Side-chain changes in an antibody Fv against a TetR family regulator

A phenylalanine on one helix of the target, a TetR family transcriptional regulator from Pseudomonadota, offers its ring to the heavy chain of an antibody Fv. All structures and outcomes here are computed, with predicted interfaces standing in for assays.

Target: MEISDLLRHRIIKSRMAQRTEKADEAATDLWAQMAVQIISIVGEDGFNSLYARSVFLTQSAFPWLVAGLVSAQNDRQFLELKTSLEGQTPAEASAANSLLLITFTDILAALIGEQLTTNVLRSAWDIDAAGSLGEELINV

Starting Fv: VH: EVKLQESGPSLVKPSQTLSLTCSVTGDSISSGFWSWIRQFPGNRLEYMGFVDALGWTYYNPSLKSRISITRDTSKNQYYLDLNSVTTEDTAVYYCANSSLEYWGQGTTVTVSS VL: DIELTQSPATLSVTPGNSVSISCRASQSLQVSEEINLLFWYQQKSHESPRLLIKYNSELLSGIPSRFSGSGSGTDFTLSINSVETEDLAVYFCQQSFRHPLTFGGGTKLEIK

A model of the two together, with the target as the first chain:
């Protein structure tokens, strides 16, 4: 019997799978929503440090991936990420952002705990209000 | 086409520092990231670490206090230093590009008294 | 670290027959429905490893179509249909899901 993935990882993979046609737009939407919550906890510099580290580690699998700074003003809303994803097939772009989110949230979970990290994602992505994904993963 | 070539001594004494050079042609080391991998007798491969376009490094935790990876973009070369070697560091050392698609031919380093 | 367990350690085959090499990961390497971060390498005697298949599914340019990857998640298979004498080598799987990057222990393919 195979050991199950973490719930957080399954949430991330499922959210990326929901918007396969424009993986770059799905990615920037998910990141923007998550960044709001996390910046309120660790600050903009804290977020950018974790983000930069995550891109750095993810580049081993997706060497074309690039980092950018995130500002509260949103004039650079993950523009460098979006641009690097646009140059790839939808499948590669989706996979790269999924791994980037997994890597970022793995680091965050090591800092603030698995449960709080997962709850931040559920809140940022409105999973409980959307209902079906969170209920399926938890109740099934 | 990217080509990588390792160079350095083939024999190193225990407790010394193993120092290797990777020369890259066909691509600039100012972009992407550049890796070192070693292969022990018996075929086991170990990923050692990399240096990226900004000069940041990642090192395998098994080596972290002994390993240093540096670069010289003007020469298009990057380097491996492994301190305090023992006979267990005897291996073939490879350099490789970001995707691990292009590898050097490898250089055999023997650590022996 | 993510462990990759290859089996068998050694295979002997008559040219023209087909073989399968297994790689099992200690955790899932799947990042999307189509992408698993599992790679296959061939290493002939006195040569460096040669990348054959990326994402367990995509043959690199110049690799014969008799090589293919299958499986997903934690269980992966490299298949070689109609083995040829030049396929004598050690085969490795490698993962890029999490650092440190890790390799399987290798499978030596011998030609009878």

Numbering is sequential along each chain. Binder residues carry VH or VL, and the rest are the target's. VH loops gather around that phenylalanine, F56, while VL reaches A61, F62 and the helix bearing A95 and L99. Each trial alters the template, the best design so far.

Trial 1. The predicted verdict on VH F33Y with VL V31I is improved binding. The tyrosine stays against Q59 and S60, leaves P63 and adds hydrogen bonds to S60. The longer isoleucine keeps A95 and L99 and also reaches S98. Either could help, and both enter the template.

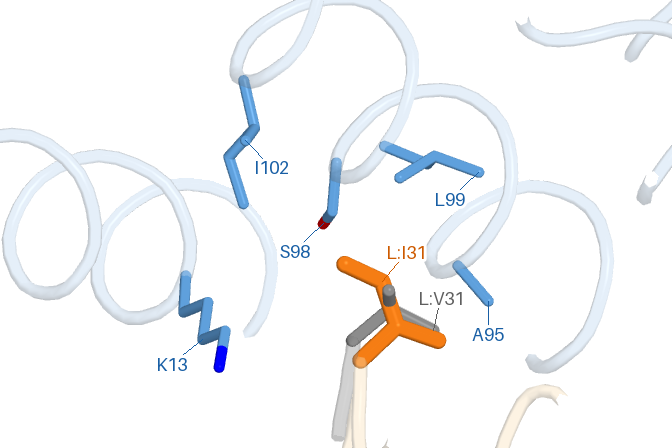
VL V31I beside target A95, S98 and L99, with the old side chain gray, the new one orange and target residues blue. Throughout, dashed lines are the polar contacts of just the one model drawn; the description keeps to bonds found in a majority of the models.

Trial 2. Flagging VH D52S with VL I31R: predicted to be far looser than the template. The Fv finds no reliable placement. Previously VH D52 touched F56, and VL I31 lay against A95, S98 and L99. A long, charged arginine plausibly suits that largely nonpolar patch poorly, but the serine may share the blame.

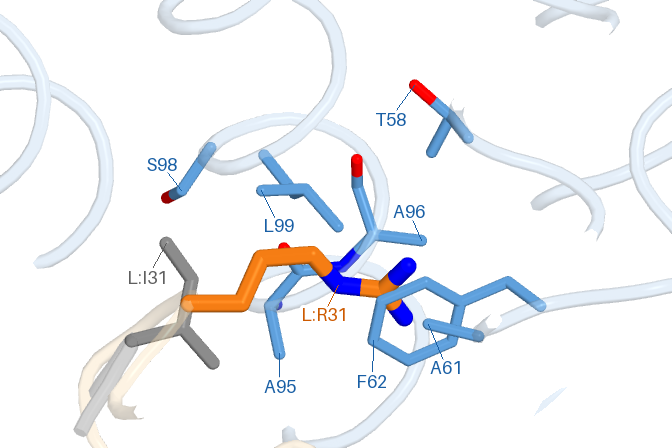
VL I31R laid onto the template's pose, near target A95, S98 and L99.

Trial 3. With VH Y33D and VL S96T, the modelled hold on the target is about unchanged. The short aspartate gives up the tyrosine's hydrogen bonds to S60 and only grazes Q59, while the threonine keeps the A61 contact. VH F50 and VH Y58 return to F56, which may compensate. The template stays.

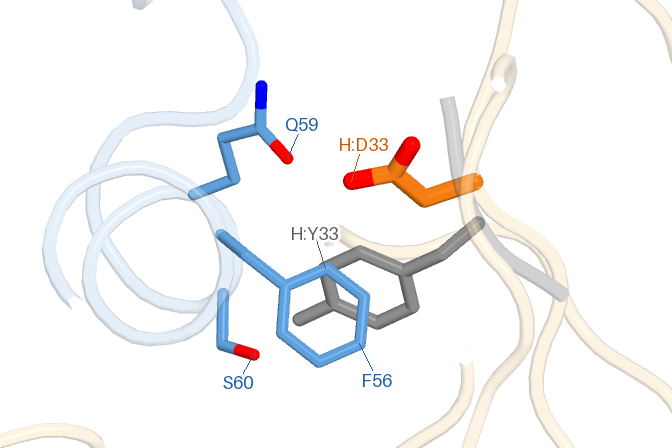
VH Y33D near target F56, Q59 and S60.

Trial 4. Following VH Y58D, the target is expected to be bound better than by the template. The tyrosine only brushed R53, whereas the aspartate forms a salt bridge with it and touches L57. Pairing opposite charges appears to outweigh a hydrogen bond lost between VH Y33 and S60. The change is carried forward.

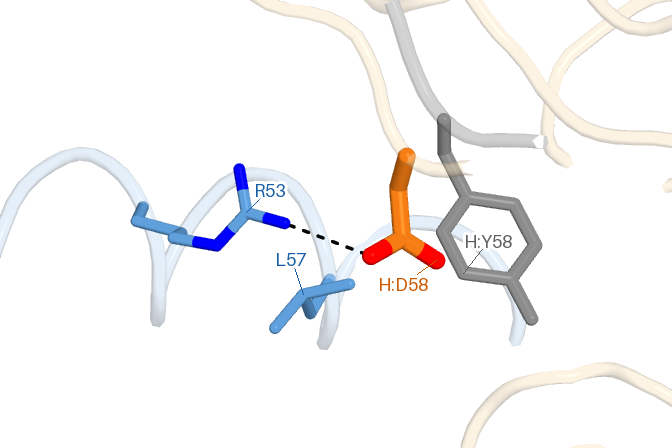
VH Y58D beside target R53 and L57.

Trial 5. The computed verdict on VL F97Y is essentially unchanged binding. The phenylalanine hardly meets L99, and the tyrosine hydrogen-bonds to K13 instead. A bond to a flexible lysine may gain little over bonds to water. The change is not kept.

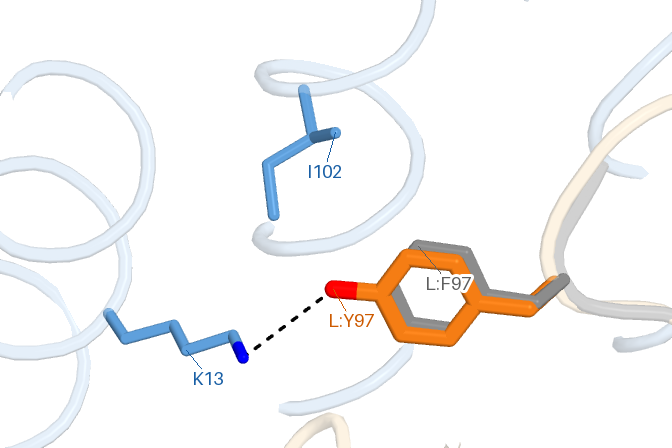
VL F97Y near target K13 and I102.

Trial 6. Flagging VL Q30W, VL E34M and VL S96Y: predicted to be looser than the template. The tryptophan preserves the backbone hydrogen bond to K13 and leans against that lysine. The methionine loses the glutamate's faint contact with A91. The tyrosine meets S60 and A61 as the serine did, but VL L37 leaves A61. Crowding is possible, though no single change can be blamed.

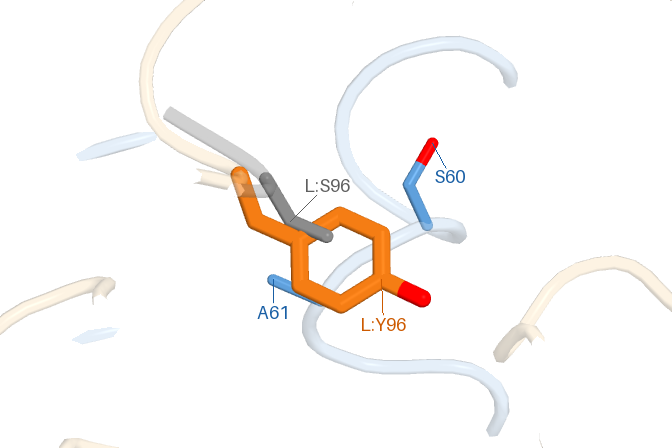
VL S96Y beside target S60 and A61.

Trial 7. With VH L54V and VL Y55F, the predicted hold stays about level. The shorter valine lets go of F56. The phenylalanine still rests on F62 but, lacking a hydroxyl, makes no hydrogen bond to E92 or the A61 backbone. VL K54 gains a salt bridge to E92, while VL E58 brings a like charge close. The gains and losses may cancel, and the template stands.

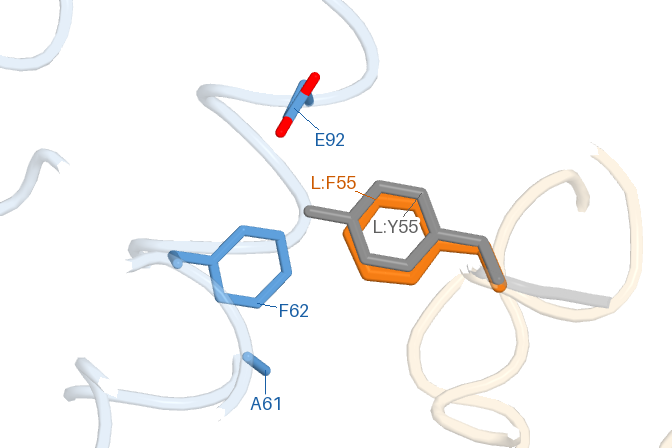
VL Y55F among target A61, F62 and E92.

Trial 8. Following VL I31T and VL Y55V, the target is expected to be bound far worse than by the template. The Fv adopts a different pose. The threonine retains only L99 from the isoleucine's patch, and the valine touches A61 without the tyrosine's F62 contact or hydrogen bonds. Losing nonpolar bulk at both positions may unseat VL.

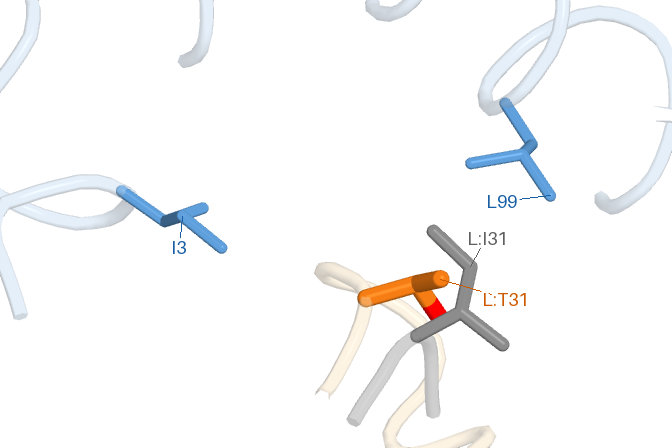
VL I31T with the old binder laid onto the new pose, near target I3 and L99.

Trial 9. The predicted verdict on VH D52S, VH S98D and VL L37Y is greatly reduced binding. No dependable pose emerges. In the template, VH D52 meets F56, VH S98 skims Q59, S60 and P63, and VL L37 nestles among A61, F62 and L99, where tyrosine may be too large. VH D52S also features in trial 2, so it is suspect, though not isolated.

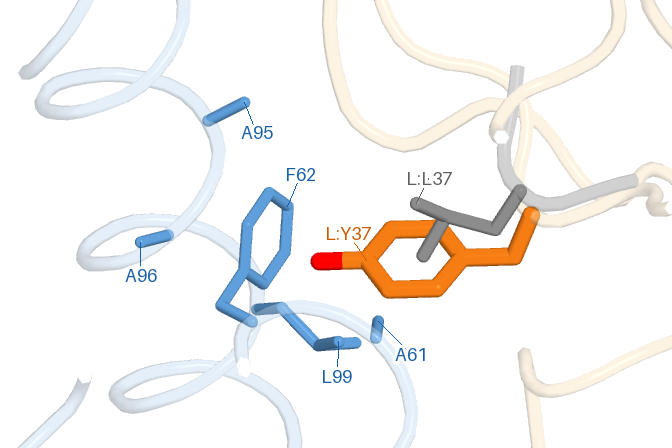
VL L37Y laid onto the template's pose, near target A61, F62 and L99.

Trial 10. Flagging VH G32V, VH S98P and VL E34I: predicted to be tighter than the template. The valine drops the glycine's slight contacts with F56 and Q59. The proline rests on Q59 and hydrogen-bonds through its backbone to S60, perhaps by stiffening the loop. The isoleucine gives A91 a nonpolar partner where glutamate scarcely reached. VH Y33 now bonds to the F56 backbone. All three changes enter the template, sharing the credit.

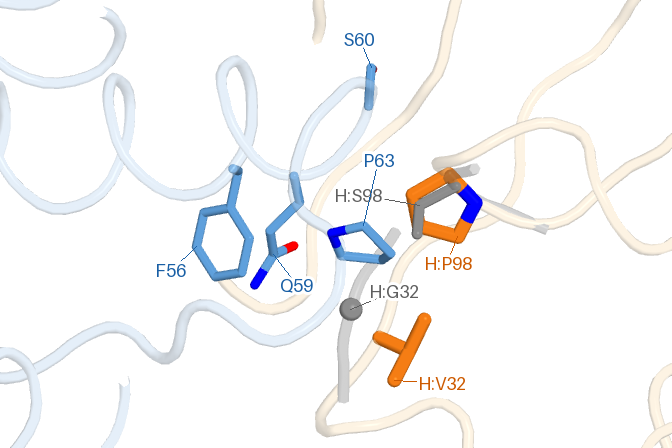
VH S98P and VH G32V near target F56, Q59, S60 and P63.

Trial 11. With VH D58I, the modelled hold loosens. Isoleucine keeps the L57 contact but cannot form the salt bridge to R53. VH Y33 also loses its bond to F56, and VH P98 leaves Q59. Aspartate has now outperformed both tyrosine and isoleucine, suggesting that charge is what counts here, and it stays.

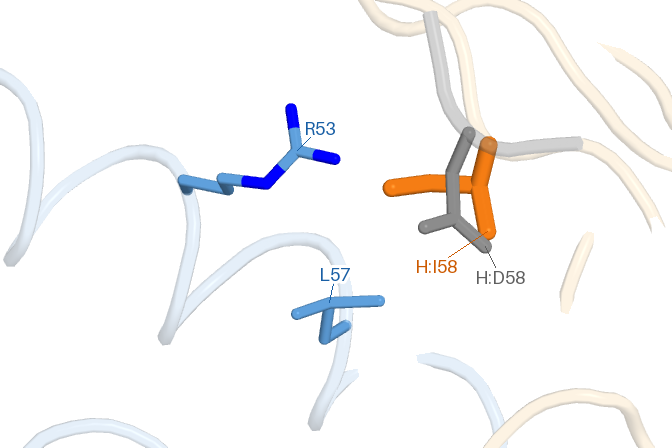
VH D58I beside target R53 and L57.

Trial 12. Following VL S28I, VL S96R and VL R98K, the target is expected to be bound about as well as by the template. The isoleucine makes a new contact with D5, and the new arginine keeps A61 while bonding to the S60 backbone. The lysine loses the original arginine's I3 contact and D106 salt bridge. These effects may offset each other, and none of the changes is kept.

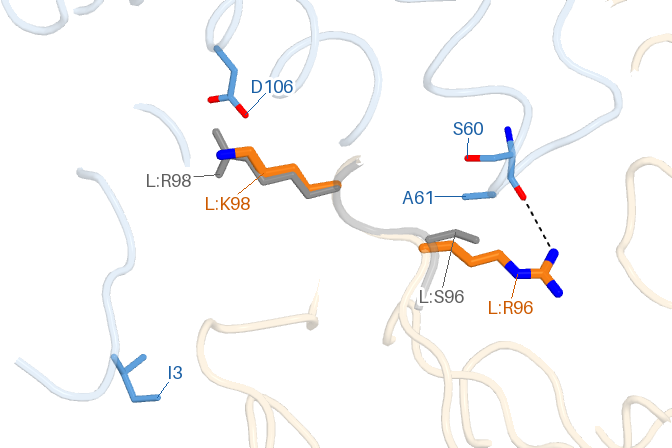
VL S96R and VL R98K near target I3, S60, A61 and D106.

Trial 13. The computed verdict on VL S32K is sharply reduced binding. The serine sits lightly by A95, whereas the lysine presses against S94 and A95. Across the interface, VH A53 leaves F56 and VH P98 loses Q59 and S60. A long, charged side chain against this helix may lever the Fv out of position.

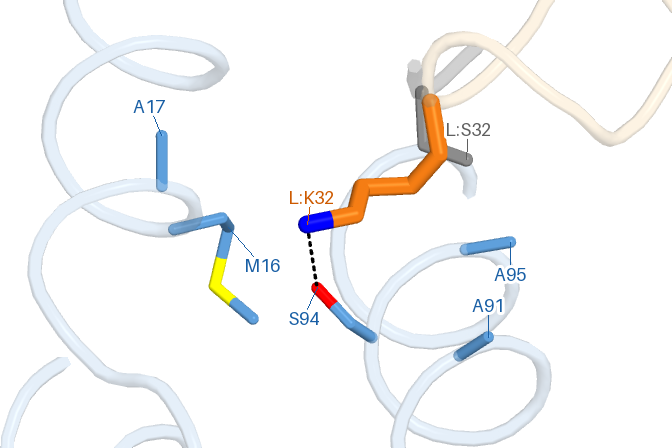
VL S32K near target A91, S94 and A95.

Trial 14. Flagging VL F97L: predicted to be about indistinguishable from the template. Leucine, like phenylalanine, only grazes L99. With tyrosine also neutral, this position seems to contribute little, and the phenylalanine remains.

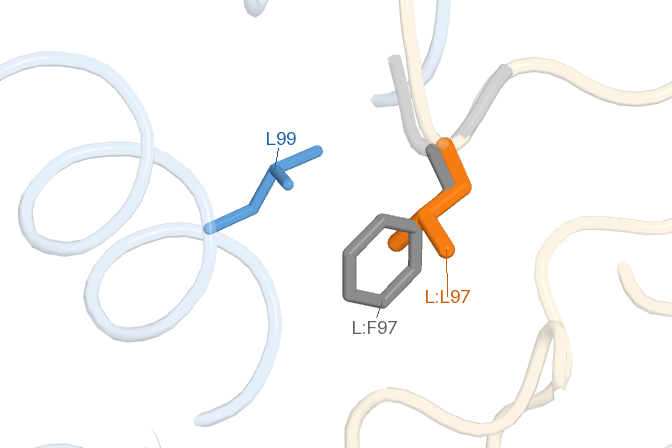
VL F97L near target L99.

Trial 15. With VH Y33R and VL L101Y, the predicted hold loosens greatly. The arginine trades the tyrosine's F56 contacts for a hydrogen bond and contact with Q59. The new tyrosine stays on S60 and bonds to the A61 backbone, but VH P98 loses Q59 and S60. Since VH Y33D was tolerated in trial 3, added bulk around S60 is a likelier cause than ring loss alone, though neither change is isolated.

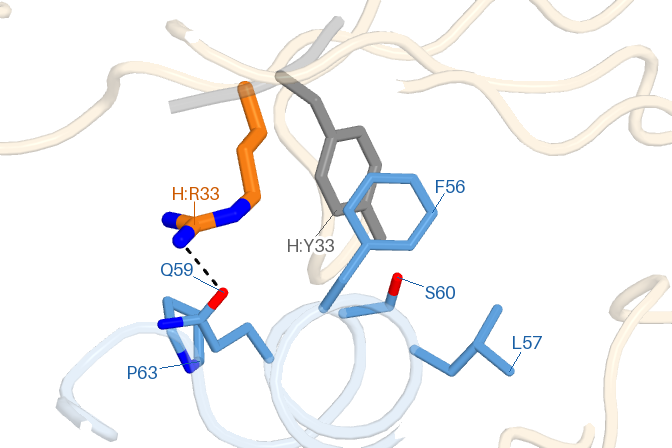
VH Y33R near target F56, Q59 and S60.

Trial 16. Following VL I31V, the target is expected to be bound worse than by the template. Valine keeps A95 and L99 but falls short of S98, and VH Y33 shifts from F56 to Q59. This lone reversal suggests that isoleucine's extra carbon fills useful space and contributed in trial 1.

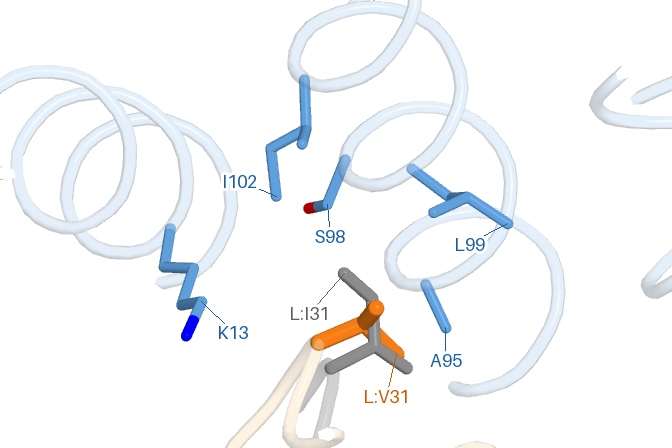
VL I31V beside target A95, S98 and L99.

The best design is the template from trial 10, carrying VH G32V, VH F33Y, VH Y58D, VH S98P, VL V31I and VL E34I. It is predicted to bind far better than the start, with a confidently modelled interface.

Final Fv: VH: EVKLQESGPSLVKPSQTLSLTCSVTGDSISSVYWSWIRQFPGNRLEYMGFVDALGWTDYNPSLKSRISITRDTSKNQYYLDLNSVTTEDTAVYYCANPSLEYWGQGTTVTVSS VL: DIELTQSPATLSVTPGNSVSISCRASQSLQISEIINLLFWYQQKSHESPRLLIKYNSELLSGIPSRFSGSGSGTDFTLSINSVETEDLAVYFCQQSFRHPLTFGGGTKLEIK

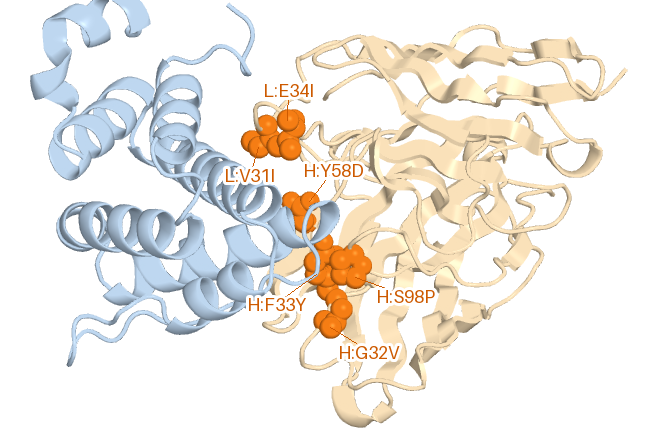
The final complex, with the target pale blue, the binder pale orange and side chains that differ from the start as orange spheres.

The predictions most clearly favor an acidic side chain at VH 58, facing R53, and a nonpolar one of isoleucine's size at VL 31, against A95, S98 and L99. They also favor, as a group, valine at VH 32, proline at VH 98 beside Q59 and S60, and isoleucine at VL 34 on A91. With less certainty, they support keeping VH Y33 and VH D52 at F56, leucine at VL 37 among A61, F62 and L99, and an aromatic ring at VL 55 over F62. VL 97 tolerates all the residues tried.

The predictions argue against lysine at VL 32, where small serine fits. From combined changes only, they also caution against arginine or threonine at VL 31, serine at VH 52, and extra bulk at VL 37 or VL 101. Added hydrogen bonds do not reliably improve predicted binding, so the preference is for matched charge at R53 and close nonpolar fit along the A91 to L99 helix.